Mutating a nanobody against a Cuscuta pectinesterase inhibitor domain-containing protein

The target is a pectinesterase inhibitor domain-containing protein from Cuscuta sect. Cleistogrammica.

Target sequence: MILCLNIAVHGGGGGVDLIHETCKATRHYRLCVSSLESDSARSNASDAKGLARIMAAVGIANATATKSYISSLLLRGGGGGETGKRLLRDCADKYSYAGDALRASIPDMEAEMYDYAYMEVAAAADYPNACHDGFRRHPGLANYPVQLGVREDGLRRICDVLLGMLDSLLLHSSP

Starting nanobody, numbered sequentially along the chain: QVQLQESGGGLVQAGGSLRLSCAASGNTLLLLIMGWYRQAPGKEREFVAAISIKGNTLYADSVKGRFTISRDNAKNTVYLQMNSLKPEDTAVYYCASLNRDYWGQGTQVTVSS

The two are predicted to dock like this:
Amino acid sequence: MILCLNIAVHGGGGGVDLIHETCKATRHYRLCVSSLESDSARSNASDAKGLARIMAAVGIANATATKSYISSLLLRGGGGGETGKRLLRDCADKYSYAGDALRASIPDMEAEMYDYAYMEVAAAADYPNACHDGFRRHPGLANYPVQLGVREDGLRRICDVLLGMLDSLLLHSSP
Amino acid sequence: QVQLQESGGGLVQAGGSLRLSCAASGNTLLLLIMGWYRQAPGKEREFVAAISIKGNTLYADSVKGRFTISRDNAKNTVYLQMNSLKPEDTAVYYCASLNRDYWGQGTQVTVSS
């Protein structure tokens, strides 16, 4: 029963305990932990606001990589015709918009305007689905690439994690 | 578990107004940020407006200045006042939590020219 008497006064604000406590409030605990631990130096030195900013950066990188993936498909003649190519170009724009929305959320997190940041991240999460919806509205004319579906799910889950972090921050900052 | 129920939809002439309501029940502590989405036939579902528990708002450009979102936290109800309605506002309107975990069943708004 001595563990309750230990006082750990070490280092910066976060540490490994804060990462796990923060991630418990999200719908994707393992993704949250692995994402933050991929930048362990910054994550271990961060408070809860800093962890949310790191997760936003993970989302921005994912959106950028997905836009690059779509561009590579177009260069290889992907899309299966003019409709599919137009849909892929629209998707590239939507992933760019998702990245922009996530970038906009960072200054709002810095200012502790977590409700504005939340709304921006929610907007970012909508763009992958809007890309997929374009293909659903043209059945038989264009096939939604399987790998784009995997990337869609990946960014959605990253945004879900970030929304969970912002829920916690907003709740604790509410009057 | 949250349940959302929209009301207030209907048929209205262009230039008219409607007020939509979204009543929430269940564990409403999960509803920090609520919004309205809409979907017209053959179009993508699109964001319309959102409001935080603090009362801060965000609007889609297409409705800014014409629509007003508000909430009564004591009644767990969110409202969408729609003024200067246009035929292009014709859609099914959905109330949702902004993380999209909880959705109402939708209410039809039809704006005739």
């Amino acid at each position: 029963m001595i563990l309750c008497l230990n006082i750990a006064v070490h280092g910066g604000g976060g540490g490994v305990d804060l990462i796990h406590e923060t991630c418990k409030a999200t719908r994707h605990y393992r993704l949250c932990v692995s994402s933050l631990e991929s930048d362990s130096a910054r994550s271990n030195a961060s408070d809860a606001k800093g962890l949310a900013r790191i997760m936003a950066a993970v989302g921005i990188a994912n959106a950028t990589a997905t836009k690059s993936y779509i561009s590579s498909l177009l260069l290889r003649g992907g899309g299966g015709g003019e409709t599919g190519k137009r849909l892929l170009r629209d998707c590239a724009d939507k992933y760019s918009y998702a990245g922009d929305a996530l970038r906009a959320s960072i200054p709002d997190m810095e200012a502790e305007m977590y409700d504005y940041a939340y709304m921006e991240v929610a907007a970012a999460a909508d763009y992958p689905n809007a890309c997929h919806d374009g293909f659903r509205r043209h059945p038989g004319l264009a096939n939604y690439p399987v790998q784009l579906g995997v990337r869609e799910d990946g960014l959605r889950r990253i945004c879900d994690v970030l929304l969970g972090m912002l829920d916690s921050l907003l709740l604790h900052s509410s009057p | 578990q949250v349940q959302l129920q929209e009301s207030g939809g209907g048929l209205v002439q262009a230039g008219g107004s409607l007020r939509l309501s979204c009543a929430a029940s269940g564990n409403t502590l999960l509803l920090l940020i609520m919004g309205w989405y809409r979907q017209a036939p053959g179009k993508e579902r699109e964001f319309v407006a959102a409001i935080s528990i603090k009362g801060n708002t965000l609007y889609a450009d297409s409705v800014k200045g014409r629509f007003t979102i508000s909430r009564d936290n004591a009644k767990n109800t969110v409202y969408l006042q729609m003024n200067s309605l246009k035929p292009e506002d014709t859609a099914v309107y959905y109330c949702a939590s902004l993380n999209r975990d909880y959705w109402g069943q939708g209410t039809q708004v039809t704006v005739s020219s």

All structures and outcomes here come from computation, not experiment.

Trial 1. Problem: Is the binder with I33->W in CDR1 and R100->H in CDR3 affinity-enhancing, affinity-reducing or neutral? Solution: Strongly affinity-reducing in the prediction. I33 sits against target D115, Y118, M119 and L170, while R100 forms a salt bridge with target D126. The variant has no reliable pose. Added bulk or lost charge could be responsible, and neither mutation is kept.

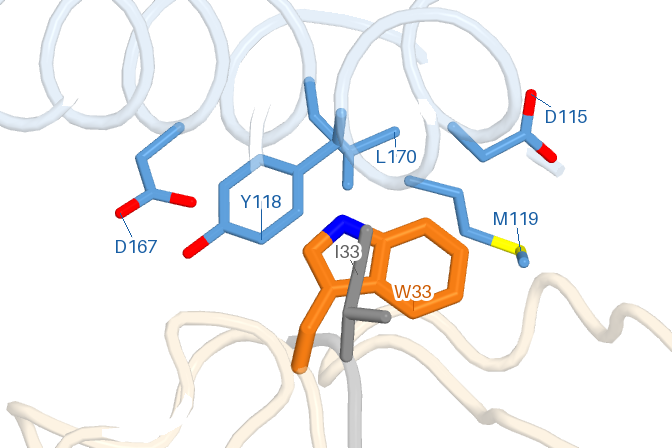
I33->W near target D115, Y118, M119 and L170, with the old side chain gray, the new one orange and target residues blue. Throughout, dashed lines are the polar contacts of just the one model drawn; the description keeps to bonds found in a majority of the models.

Trial 2. Problem: How does predicted affinity change with L98->E in CDR3? Solution: It falls sharply. L98 rests on target Y118, M119 and A122, and the glutamate variant cannot be placed with confidence. Burying a charge on this largely nonpolar patch is probably costly.

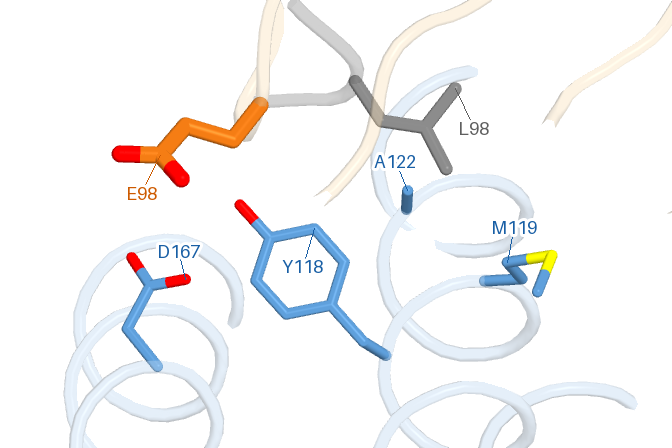
L98->E, overlaid on the earlier pose, beside target Y118, M119 and A122.

Trial 3. Problem: What verdict would you give L58->F in CDR2 with L98->V in CDR3? Solution: Favourable; predicted binding goes up. L58 meets only target M119, whereas F58 also reaches D115 and Y116. The smaller V98 keeps target Y118 and M119 but leaves A122. Binder F47 gains contact with M119 as binder I33 loses it. The ring's wider coverage may help, though neither mutation is tested alone. Both enter the running best.

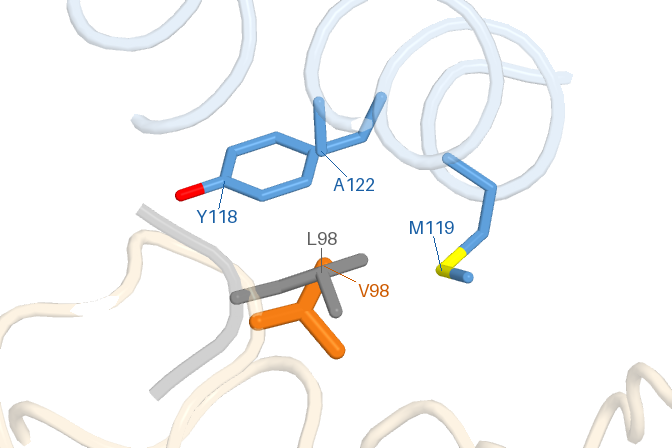
L98->V beside target Y118, M119 and A122.

Trial 4. Problem: Does K54->R in CDR2 enhance affinity, reduce it or leave it alone? Solution: It greatly reduces predicted affinity. K54 lies against target L170. Arginine keeps that contact, reaches target P175 and hydrogen-bonds to S173, so the contacts do not explain the loss.

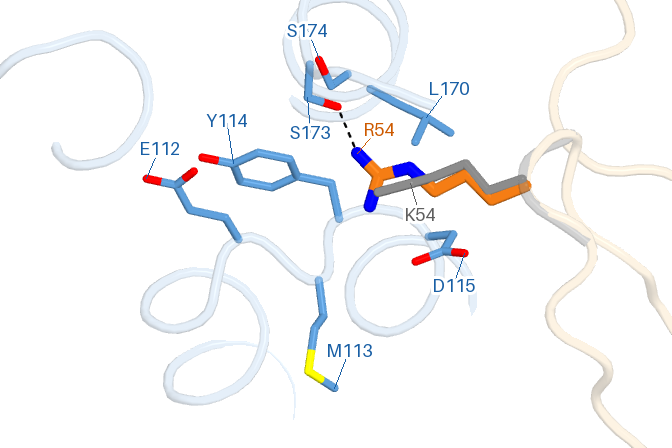
K54->R near target D115, L170 and S173.

Trial 5. Problem: What happens to predicted affinity with N99->A in CDR3? Solution: It drops steeply. N99 only grazes target R27 and Y118, while alanine settles against Y118 and L163. However, the pose shifts and binder R100 loses its salt bridge to target D126, which may outweigh the local gain.

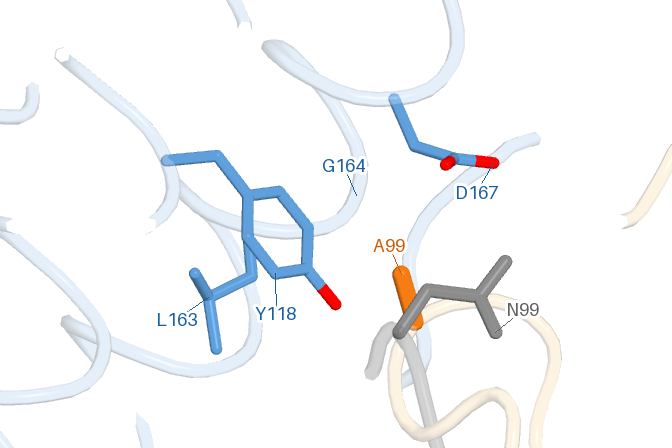
N99->A near target Y118 and L163, with the old binder overlaid on the new pose.

Trial 6. Problem: How would you judge S52->Y in CDR2 with N99->R in CDR3? Solution: Very unfavourable; predicted binding goes far down. S52 hydrogen-bonds to target D115, and N99 lightly brushes target R27 and Y118. No dependable pose emerges for the variant. Either larger side chain might crowd the interface, and tyrosine is unlikely to put its hydroxyl where serine does.

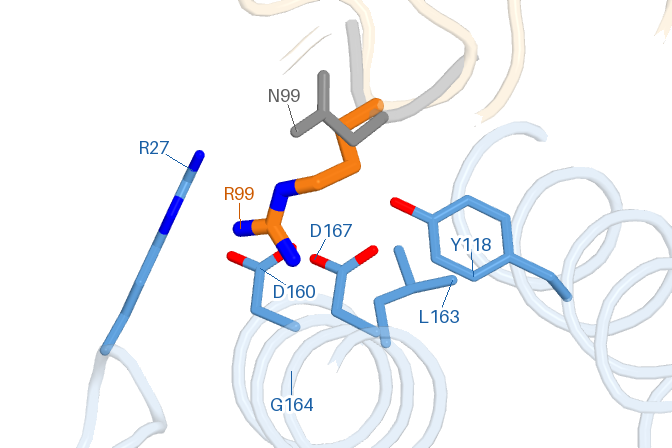
N99->R, overlaid on the earlier pose, near target R27, Y118 and L163.

Trial 7. Problem: How would you classify the effect of N99->P on affinity? Solution: Strongly affinity-reducing, by computation. Although N99 hardly meets target R27 and Y118, proline leaves the binding position uncertain. Taken with the alanine result, this suggests that asparagine supports the shape of CDR3.

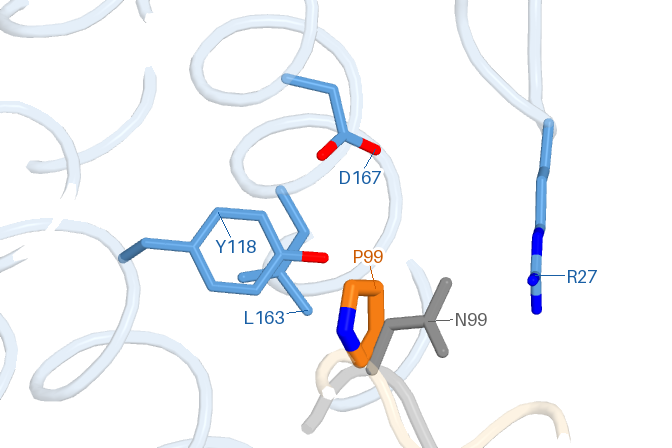
N99->P, overlaid on the earlier pose, near target R27 and Y118.

Trial 8. Problem: How does predicted affinity respond to K54->L in CDR2 with V98->F in CDR3? Solution: It falls a long way. K54 contacts target L170 and V98 contacts target Y118 and M119, but the variant has no trustworthy pose. The ring may be too large at 98, or the lysine may be missed; this trial cannot separate them.

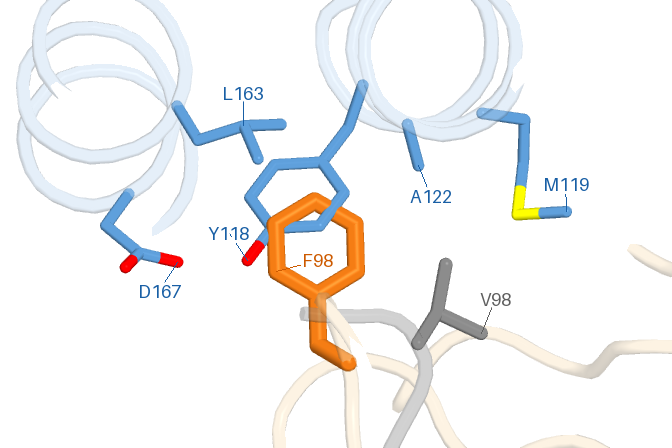
V98->F, overlaid on the earlier pose, beside target Y118, M119 and A122.

Trial 9. Problem: What is your verdict on D101->F in CDR3? Solution: Favourable; binding is expected to go up. Aspartate forms a salt bridge with target R27, while phenylalanine lies against both R27 and D160. Covering these side chains, and removing a negative charge near D160, may be worth more than the ion pair. F101 joins the running best.

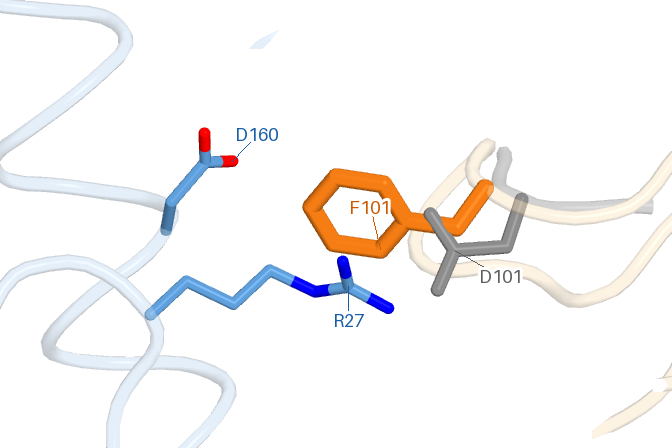
D101->F beside target R27 and D160.

Trial 10. Problem: Is L32->Y in CDR1 with R100->H in CDR3 enhancing, reducing or neutral for affinity? Solution: Affinity-reducing, as modelled. Y32 keeps leucine's contacts with target D167 and L171 but loses L170. H100 touches target D126 without arginine's salt bridge. Either loss could matter, and a salt bridge gained between binder E44 and target K94 apparently does not compensate.

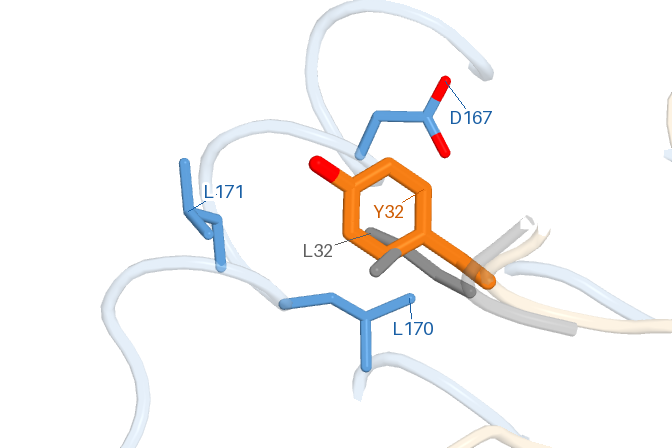
L32->Y beside target D167, L170 and L171.

Trial 11. Problem: What does I33->M in CDR1 do to predicted affinity? Solution: Predicted affinity holds about steady. Methionine retains target D115, Y118 and L170 and adds M119. A flexible nonpolar chain seems to serve about as well as isoleucine, and the running best keeps I33.

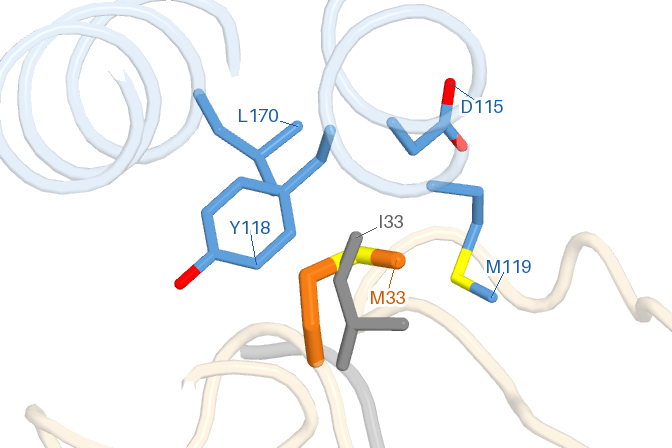
I33->M among target D115, Y118, M119 and L170.

Trial 12. Problem: What verdict does I53->D in CDR2 earn? Solution: Highly unfavourable; computed binding drops sharply. I53 only skims target S174, yet the variant cannot be reliably positioned. That faint contact does not explain the result, though the new charge might disturb the loop.

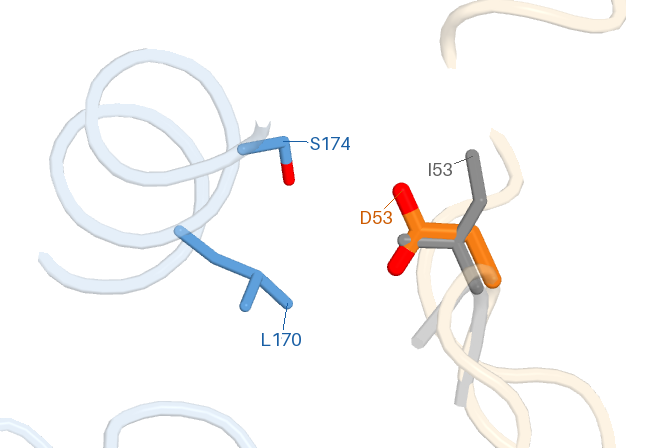
I53->D, overlaid on the earlier pose, near target L170 and S174.

Trial 13. Problem: Is F58->A in CDR2 affinity-enhancing, affinity-reducing or neutral? Solution: It is predicted to be strongly affinity-reducing. F58 covers target Y116 and M119, whereas alanine scarcely reaches M119. Binder F47 and V98 also lose M119, although I33 regains it. The ring appears to hold together a nonpolar cluster around this methionine.

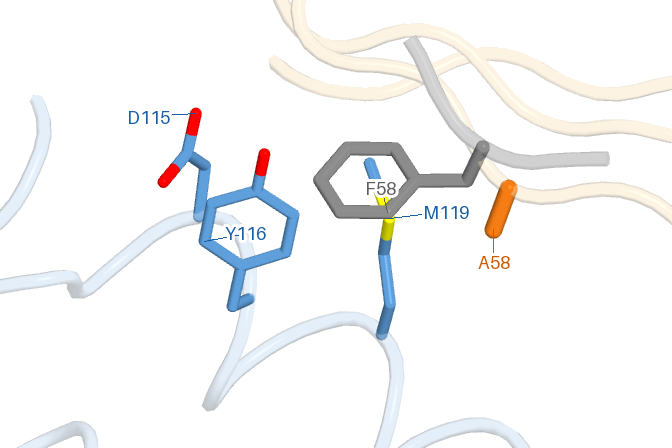
F58->A beside target Y116 and M119.

Trial 14. Problem: How does predicted affinity respond to F101->Y in CDR3? Solution: It stays roughly level. Tyrosine keeps the contacts with target R27 and D160 and adds a hydrogen bond to D160. That bond may only repay the cost of taking the hydroxyl out of water. The running best retains F101.

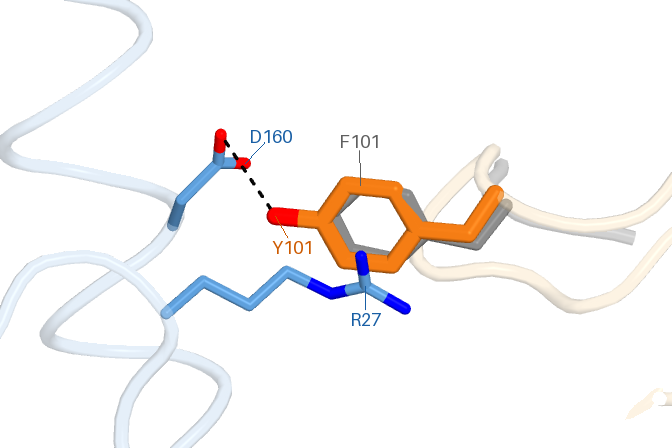
F101->Y beside target R27 and D160.

Trial 15. Problem: How would you judge F58->Y in CDR2? Solution: Very unfavourable; modelled binding goes far down. Both rings lie against target Y116 and M119, so the contacts offer no explanation. Possibly the hydroxyl is poorly accommodated among nonpolar neighbours.

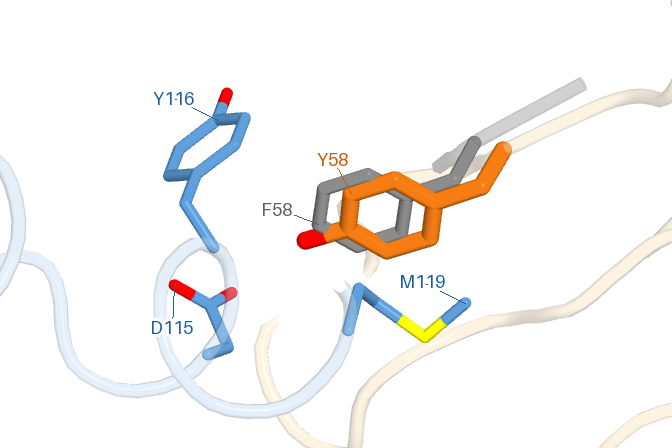
F58->Y beside target Y116 and M119.

Trial 16. Problem: How would you classify V98->M in CDR3 for affinity? Solution: Affinity-reducing in the prediction. Methionine meets target Y118 and M119 as valine does, but binder N99 loses the contact it now makes with Y118 in the running best. The longer chain may nudge its neighbour aside.

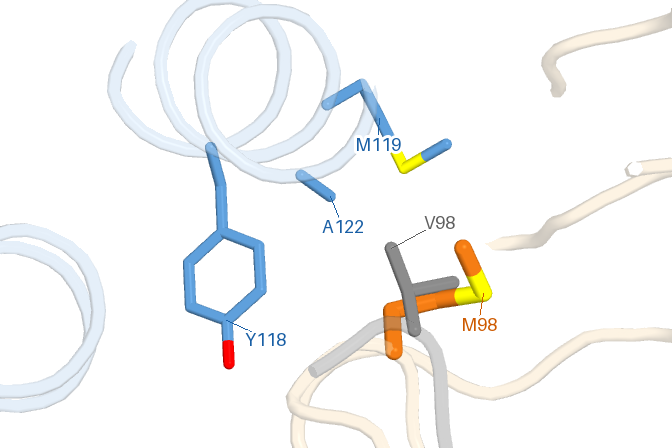
V98->M beside target Y118, M119 and A122.

Trial 17. Problem: What happens to predicted affinity with L32->Q in CDR1 and K54->I in CDR2? Solution: It falls steeply. L32 rests on target D167, L170 and L171, and K54 also meets L170. The variant yields no convincing pose. Polar glutamine may suit the target's leucines poorly, or branched isoleucine may fit worse than lysine; neither is tested alone.

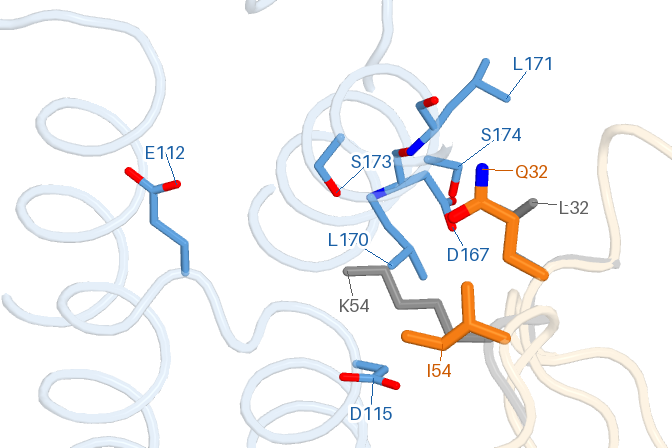
L32->Q and K54->I, overlaid on the earlier pose, near target D167, L170 and L171.

The best design overall carries L58->F, L98->V and D101->F. It is predicted to bind far better than the starting nanobody, and its interface is modelled with confidence.

Final sequence: QVQLQESGGGLVQAGGSLRLSCAASGNTLLLLIMGWYRQAPGKEREFVAAISIKGNTFYADSVKGRFTISRDNAKNTVYLQMNSLKPEDTAVYYCASVNRFYWGQGTQVTVSS

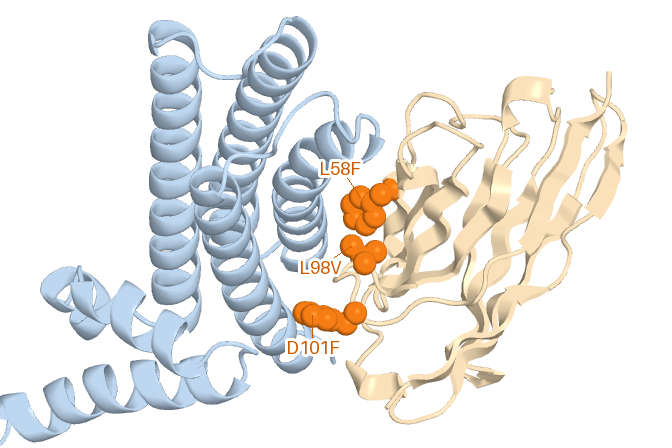
The whole final complex, with the target pale blue, the binder pale orange and side chains that differ from the start as orange spheres.

The predictions favor a binder that surrounds target Y116, Y118 and M119 with nonpolar side chains: phenylalanine at 58, compact valine at 98 and isoleucine or methionine at 33, supported by binder F47 and A50. They also favor phenylalanine or tyrosine at 101 against target R27 and D160. The best design keeps binder L32 and K54 on target L170, hydrogen bonds from binder S52 and N56 to target D115, and the salt bridge from binder R100 to target D126.

Binder I53 and N99 seem best left alone despite their modest contacts. The predictions argue against glutamate or methionine at 98, alanine or tyrosine at 58, and arginine at 54. Large rings at 32, 33, 52 and 98 and histidine at 100 are also suspect, though they appear only in paired mutations. An added contact or hydrogen bond does not by itself mean better predicted binding.